The binder covers two parts of the bacterial transcription elongation factor GreA: a patch of strands and loops in the C-terminal half, and one face of a helix nearer the N-terminus. It is an 83-residue minibinder with three helices, and it rests on the target mainly through helix 2.

Target: MGTHYITRKGYERLHEQLAELRAEQPLVRDRIAVARELGDLSENAEYHAAREEMTMLMYKIDSLEAKINSCRIVEEEEIDISSVRFFTKVTLMDLKQKKEKVFKLVSAEDMDIASGRISIQSPLAKGLIGKKVGEKTKITVPAGELEFEILKIEKYFDQQD

Starting binder: SLEKILEWFRAQAEELSKLEDPDEAIRRFRLAWEQAMASLYIKADFDEDVDEEEFDRIVKEFKEELAEFERRQEERAARRAAQ

Here is the predicted structure of the unmutated complex.
């Protein structure tokens, strides 16, 4: 599993989510215990539903714990705008369409394509990372081949649209 | 056309649903979804003939397809972990 780059606020939100999921465990556990008191477990629909809910809950907890363990907190001081990298806002010229585009490279949790926020892990972002102002890049996407020139790079850290 | 991007995306869902590892299927499908959405918005910015209602419908379908695919694969993954 690759490193998950995240802000301190993003990391705290993941822990809050984990705490919320963990708080559900005793509630679901109680549902299972109550359903068990109804007798024949093989035909007890409430028991089977509660068991499935616990199974899904435990999967979600395990998945979130693994994600948190793969996190690397990025500080604003680490963001060097001499090239495109995580947590930068990039202004591009689309060389085929002759239009400016703006992308903001964010963690997956903050992705929103409509507002131009793209995941650091996406193929689009990978084609931009490492490029400097004035450089050109070609990126293949389902709509075809994109050709961009980097016009401007700025920090985009802990911002919301 | 926008429908062709949607067709490509649905083909990814069908192909990736056959993957033995549900966690890998989710990971790859999220990447495919990101590519398709980026392609969709880039194409819409440029094509003056894009019907806004059709665009909105297709965006909604992309979001629904992702949510449903993830739900099914998470159920598979949870069942595997419980066995």
């Amino acid at each position: 599993m690759g490193t998950h780059y995240i802000t301190r606020k993003g990391y705290e939100r993941l822990h809050e989510q984990l705490a919320e999921l963990r708080a559900e465990q005793p509630l679901v556990r109680d549902r299972i215990a109550v359903a068990r008191e109804l007798g024949d477990l093989s035909e007890n629909a409430e028991y089977h539903a509660a068991r499935e809910e616990m199974t899904m809950l435990m999967y979600k907890i395990d998945s979130l714990e693994a994600k948190i363990n793969s996190c690397r907190i990025v500080e604003e001081e680490e963001i060097d705008i001499s090239s495109v990298r995580f947590f930068t806002k990039v202004t591009l010229m689309d060389l085929k369409q002759k239009k400016e585009k703006v992308f903001k490279l964010v963690s997956a949790e903050d992705m929103d394509i409509a507002s131009g926020r793209i995941s650091i892990q996406s193929p689009l972002a990978k084609g931009l990372i490492g490029k400097k102002v004035g450089e050109k890049t070609k990126i293949t996407v389902p709509a075809g081949e994109l050709e961009f020139e980097i016009l401007k790079i700025e920090k985009y850290f802990d911002q919301q649209d | 056309s926008l429908e062709k991007i949607l067709e490509w995306f649905r083909a990814q869902a069908e192909e990736l649903s056959k993957l033995e590892d549900p966690d890998e299927a989710i990971r790859r499908f999220r990447l495919a979804w990101e590519q398709a959405m980026a392609s969709l918005y880039i194409k819409a910015d440029f094509d003056e003939d894009v019907d806004e209602e059709e665009f909105d419908r297709i965006v909604k379908e992309f979001k629904e397809e992702l949510a449903e695919f993830e739900r099914r694969q998470e159920e598979r993954a949870a069942r595997r972990a419980a066995q």

Every structure and binding outcome here is computed, not measured. Mutations are always in the binder, and each round is compared with the reference, meaning the best design up to that point.

## Round 1: Q35N/A78N

Q35, in helix 2, lies against target P123 and P142, while A78, in helix 3, meets target T55, M56 and Y59. In the prediction, Q35N/A78N appears severely detrimental to binding. No reliable complex emerges, so there are no new contacts to inspect. Asparagine is a poor helix former, and at 78 it puts an amide against a largely nonpolar surface, but either mutation could be responsible.

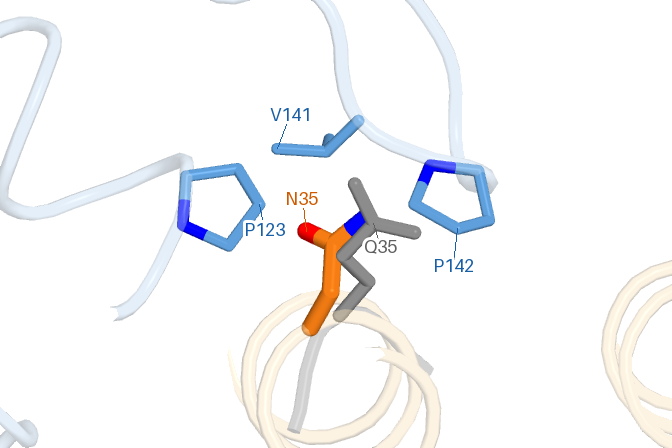
Q35N near target P123, V141 and P142, with the old side chain in gray, the new one in orange and target residues in blue. Here and below, any dashes link polar atoms that lie close in one sampled model; the text goes by what most predictions agree on, which may be fewer bonds.

## Round 2: S39E/E75R

S39, in helix 2, sits against the target loop at P142 and A143, and E75, in helix 3, only grazes target M56. Applied to this binder, S39E/E75R is predicted to be beneficial for binding, and it becomes the reference.

E39 reaches target V141 and hydrogen bonds to the backbone of A143, while R75 lightly brushes target E52 and M56. Binder Q35 and Y41 also gain hydrogen bonds to the target backbone, at L124 and V102 respectively. Glutamate may anchor the loop, and arginine may suit the acidic E52, though their contributions cannot be separated.

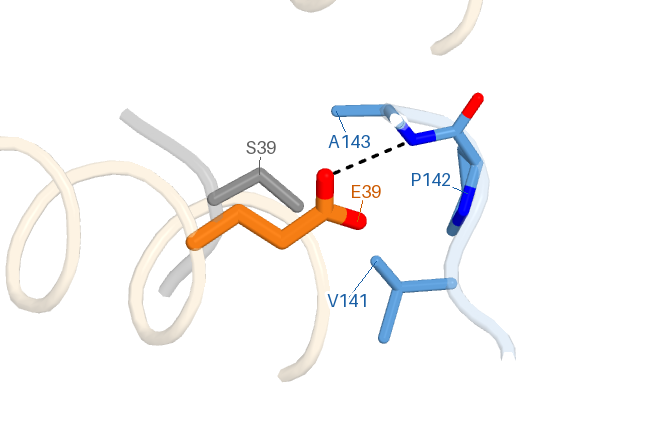
S39E beside target V141, P142 and A143.

## Round 3: W8L/E39W

W8, in helix 1, rests on target P142, and E39 holds the same loop through V141 and A143. W8L/E39W is worth a look, because it is predicted to impair binding drastically. The binder has no convincing placement. Removing an aromatic ring from the proline could be costly, as could replacing a hydrogen bond acceptor with a bulky indole.

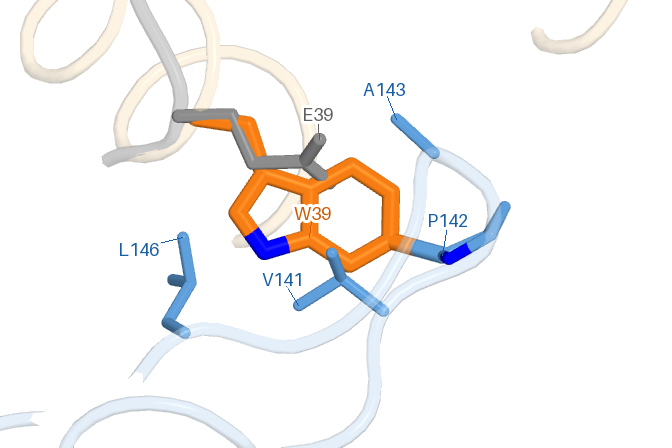
E39W with target V141, P142, A143 and L146.

## Round 4: D56E

Binder D56, in helix 3, makes no lasting contact with the target. D56E appears inconsequential for predicted binding, so the reference stays. Glutamate finds no steady partner either, which fits a change that preserves charge away from the interface.

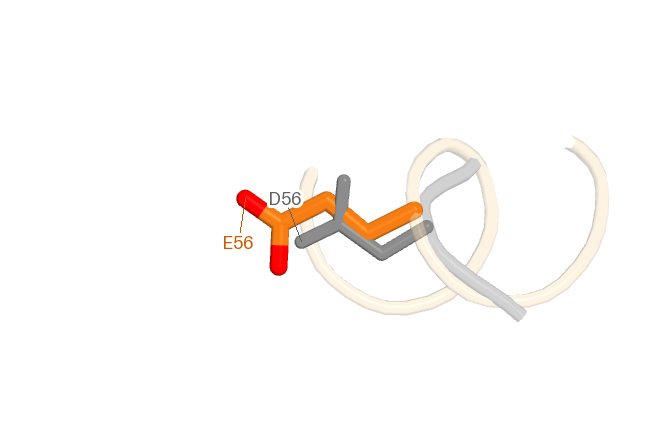
D56E, with no target residue near enough to draw.

## Round 5: E39D/A77N

E39 hydrogen bonds to the backbone of target A143, and A77, in helix 3, touches target Y59. Applied to this binder, E39D/A77N is predicted to be highly detrimental to binding. The modelled complex is too uncertain to read. Aspartate keeps the charge but may be too short to reach the loop, and both replacements favor a helix less than the originals do.

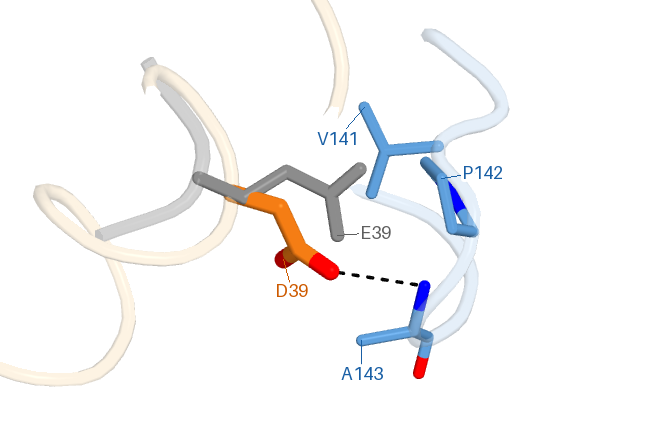
E39D next to target V141, P142 and A143.

## Round 6: E34D/E39A

E34, in helix 2, contacts target M111 and hydrogen bonds to S119, while E39 engages target V141 and A143. E34D/E39A is worth a look, because it is computed to weaken binding sharply. Again, no dependable binding mode results. Both side chains get shorter, so helix 2 may lose its hold on two target loops at once.

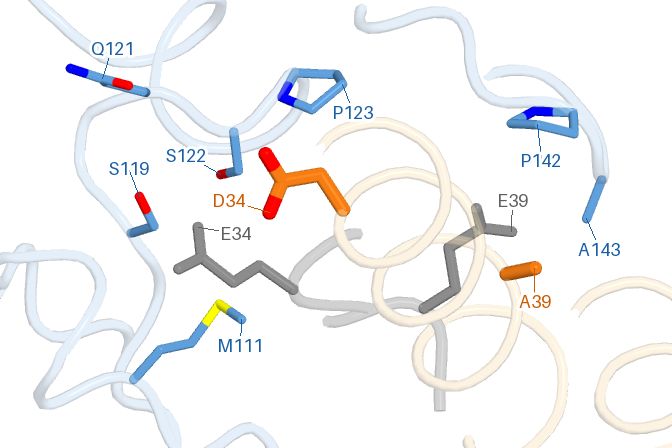
E34D/E39A among target M111, S119, S122, P142 and A143.

## Round 7: F46D/E74I

In the reference, F46 in helix 2 has no stable target partner, and E74 in helix 3 lies against target Y59. F46D/E74I appears beneficial to binding in the prediction and is carried forward.

D46 touches target Q97 and forms a salt bridge with K101, although it also sits near the like-charged D94. I74 covers target M56 as well as Y59. Around it, binder I26 now meets Y59 and binder R71 meets M56, while binder A77 lets go of Y59. Both changes plausibly suit their surroundings, with an acid beside a lysine and a hydrocarbon on a nonpolar helix face.

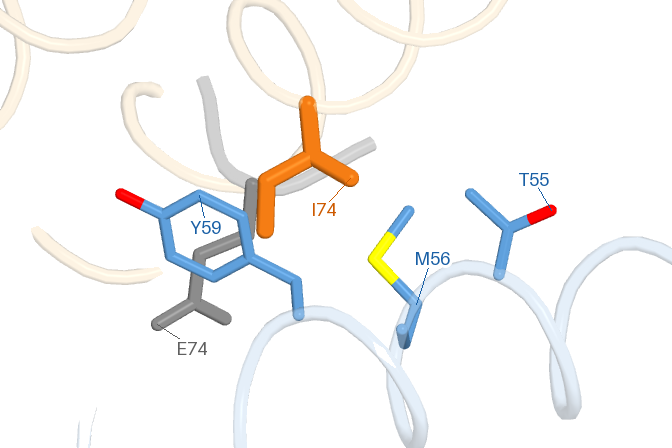
E74I facing target T55, M56 and Y59.

## Round 8: E39A/V59I

E39 contacts target V141 and P142 and bonds to the A143 backbone. Binder V59, in helix 3, touches target I113. Applied to this binder, E39A/V59I is predicted to be detrimental to binding.

A39 keeps only target P142, and binder I59 has no steady target contact despite being larger than valine. Binder Q35 also trades its hydrogen bond to the backbone of target L124 for one to T140. Losing the glutamate's hold on the loop is a plausible cost, but V59I may contribute too.

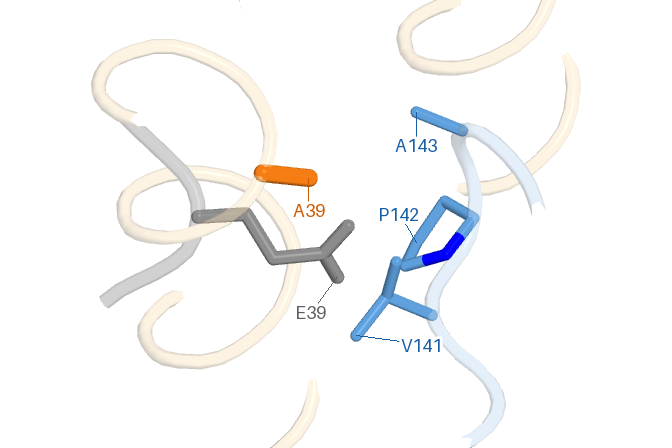
E39A alongside target V141, P142 and A143.

## Round 9: Y41W/D46M

Y41, in helix 2, lies against target F103, I113 and G116 and hydrogen bonds to the V102 backbone. D46 pairs with target K101. Y41W/D46M is worth a look, because it lowers predicted binding.

W41 keeps those packing partners, adds target K101 and bonds to the I113 backbone instead of V102. M46 touches target Q97 and K101 but cannot form a salt bridge. The lost charge pair may matter, or the larger ring may unsettle its neighbors, since binder A38 loses target I118 and binder F55 loses target I113.

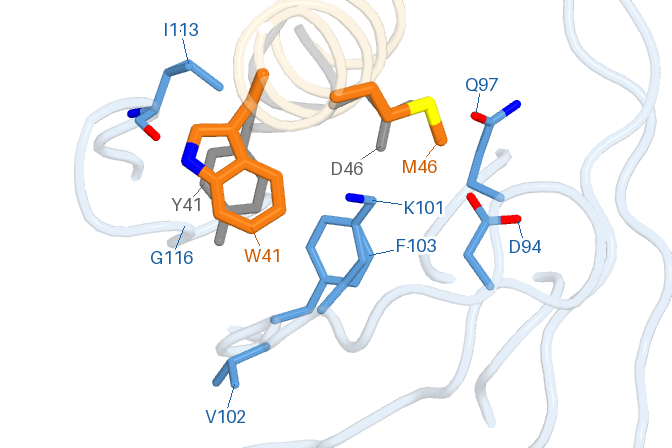
Y41W/D46M with target Q97, K101, V102, F103, I113 and G116.

## Round 10: A38I

A38, in the middle of helix 2, faces target I118 and L124. A38I appears beneficial to predicted binding and becomes the reference.

I38 lies against target I113 and I118. Binder Y41 shifts, gaining target A114 and giving up its bond to V102. As a lone mutation, A38I earns the credit, probably because isoleucine fills a hydrophobic hollow that alanine leaves partly empty.

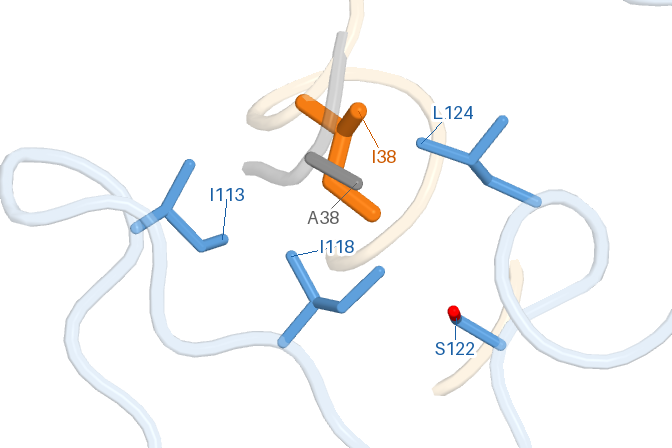
A38I amid target I113, I118, S122 and L124.

## Round 11: I26M/I38R

I26, early in helix 2, touches target Y59, and I38 nestles against target I113 and I118. Applied to this binder, I26M/I38R is predicted to be very detrimental to binding. No credible arrangement of the two proteins is found. Burying a long, charged arginine in that hydrophobic hollow is the likelier problem, although I26M is not tested separately.

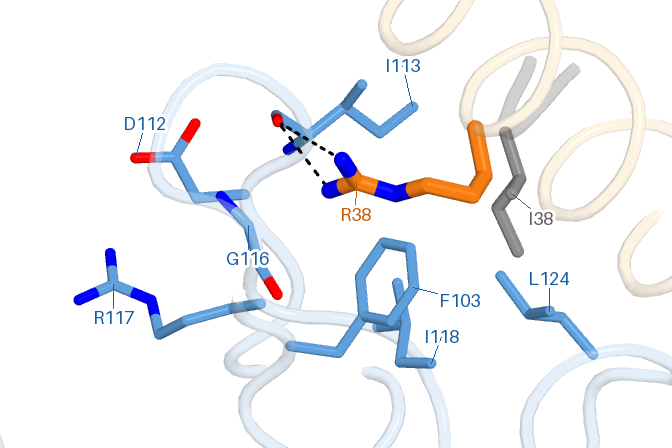
I38R near target F103, I113, I118 and L124.

## Round 12: E39Q/D46Q

E39 bonds to the backbone of target A143, and D46 forms its salt bridge with target K101. E39Q/D46Q is worth a look, because it is expected to impair binding.

Q39 preserves the glutamate's contacts, hydrogen bond included, whereas Q46 keeps target Q97 but loses the salt bridge. That points toward position 46, though a neutral amide at 39 could also make a weaker hydrogen bond than a carboxylate.

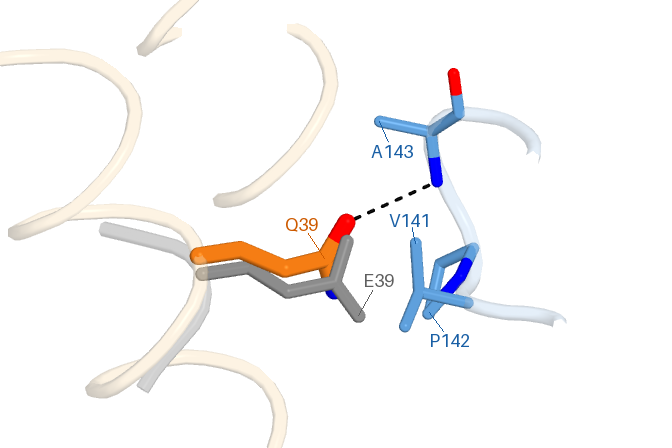
E39Q against target V141, P142 and A143.

## Round 13: W8F/Y41W

W8 rests on target P142, and Y41 on target I113 and A114. In the prediction, W8F/Y41W appears strongly detrimental to binding.

F8 still touches target P142. W41 meets target F103 and I113 and bonds to the I113 backbone, but no longer touches A114. These modest changes do not explain so large a drop. Both designs containing Y41W fall behind, which casts suspicion on it without isolating it.

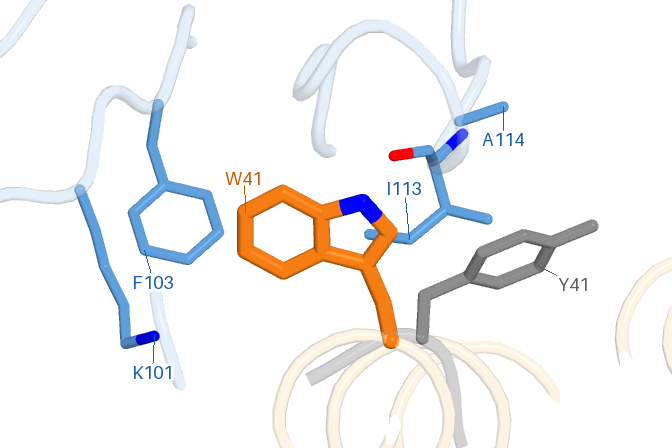
Y41W beside target K101, F103, I113 and A114.

## Round 14: I38L/I42M

I38 contacts target I113 and I118, and I42, one helical turn along, contacts target F103. Applied to this binder, I38L/I42M is predicted to be detrimental to binding.

The new side chains keep their partners, with L38 adding target L124 and M42 adding target L146. However, binder W33 comes away from target M111, and binder M37 from target I113. The differently shaped side chains may seat helix 2 less well, so touching more residues need not mean a better fit.

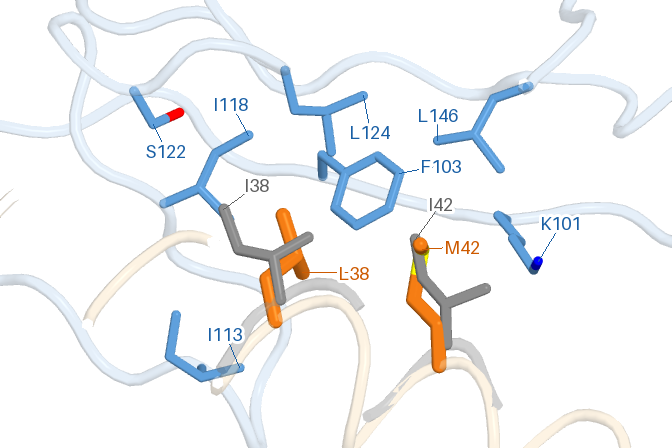
I38L/I42M with target F103, I113, I118, L124 and L146.

## Round 15: D46L/R75Y

Both original residues form salt bridges, D46 with target K101 and R75, in this reference, with target E52. D46L/R75Y is worth a look, because it greatly reduces predicted binding.

L46 merely touches target Q97, and Y75 lies against target E52 without a complementary charge. Losing charge pairs at both ends of the interface is the likely cause, though the share of each is unknown.

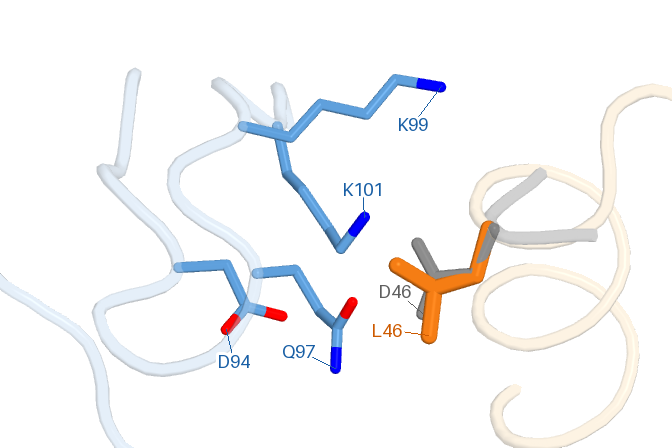
D46L near target D94, Q97, K99 and K101.

## Round 16: W33Y/E39S

W33, in helix 2, touches target M111, while E39 bonds to the backbone of target A143. W33Y/E39S appears detrimental to modelled binding.

Y33 has no persistent target contact. S39, a return to the starting residue, lies along target V141, P142 and A143 but makes no hydrogen bond. Serine may simply be too short, although the loss at 33 could also count.

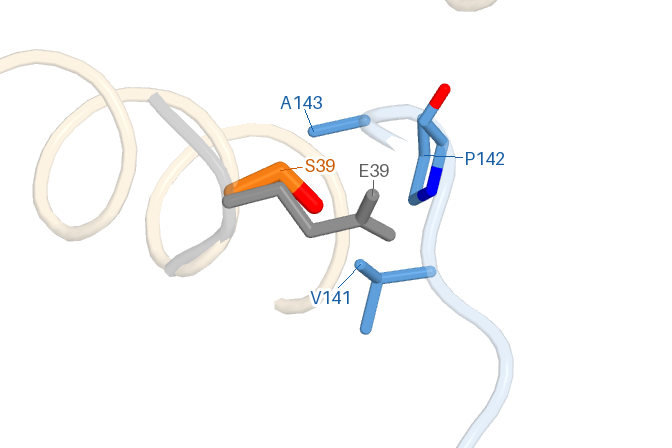
E39S by target V141, P142 and A143.

## Round 17: E39K

E39 lies on target V141 and P142, with its hydrogen bond to A143. Applied to this binder, E39K is predicted to be severely detrimental to binding.

K39 retains only target V141, and binder Q35 loses its bond to the backbone of target L124. Here position 39 alone is responsible. The loop probably offers a backbone NH, from which glutamate can accept a hydrogen bond and lysine cannot.

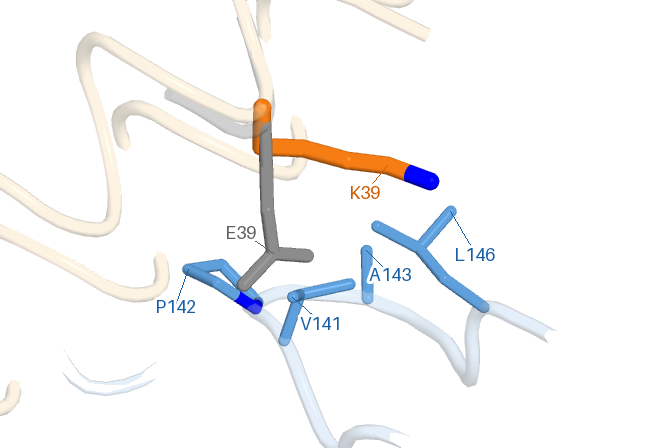
E39K with target V141, P142, A143 and L146.

## Round 18: E34Q/Q35S

E34 touches target M111. Q35 lies against target P123 and P142 and hydrogen bonds to the L124 backbone. E34Q/Q35S is worth a look, because it is predicted to improve binding, and it becomes the reference.

Q34 contacts target M111 and S122, while S35 keeps only P142. Elsewhere, binder E39 adds packing against target A143, and binder D46 gains a salt bridge with target K99. Binder L31 and W33 lose target Q121 and M111, respectively. Neutralizing 34 or shrinking 35 may let the helix settle differently, but the contacts give no clear explanation.

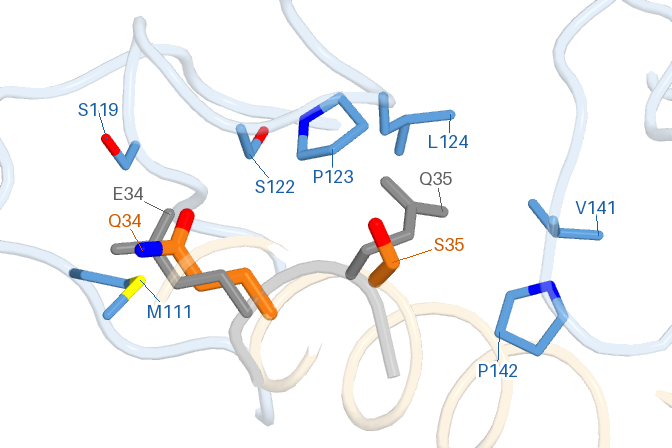
E34Q/Q35S among target M111, S122, P123, L124 and P142.

## What this target wants

The best design overall comes from round 18 and carries E34Q/Q35S/A38I/S39E/F46D/E74I/E75R. Its predicted binding is far better than that of the starting design, and its interface is modelled with confidence.

Final binder: SLEKILEWFRAQAEELSKLEDPDEAIRRFRLAWQSAMIELYIKADDDEDVDEEEFDRIVKEFKEELAEFERRQIRRAARRAAQ

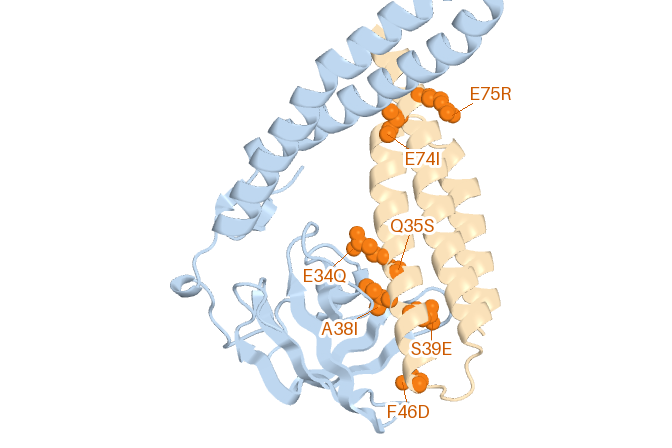
The whole final complex, with the target in pale blue, the binder in pale orange and side chains that differ from the start as orange spheres.

The predictions favor a hydrophobic center on helix 2, with isoleucine at 38 against target I113, I118 and L124, flanked by binder M37, Y41 and I42. Beside it, they favor glutamate at 39 to bond to the backbone of target A143, with binder W8 kept on target P142. Positions 38 and 39 have the firmest evidence, since each is tested by a lone mutation.

Support for the rest comes from paired changes. The predictions favor aspartate at 46 for target K99 and K101, isoleucine at 74 for target M56 and Y59, and arginine at 75 for target E52. They also prefer neutral Q34 together with small S35.

The main things to avoid, on these predictions, are lysine or other replacements for E39, a charge at 38, and loss of the salt bridges at 46 and 75. Tryptophan at 41, smaller residues at 8, and asparagine at 35, 77 or 78 are also suspect, although each is seen only alongside another mutation.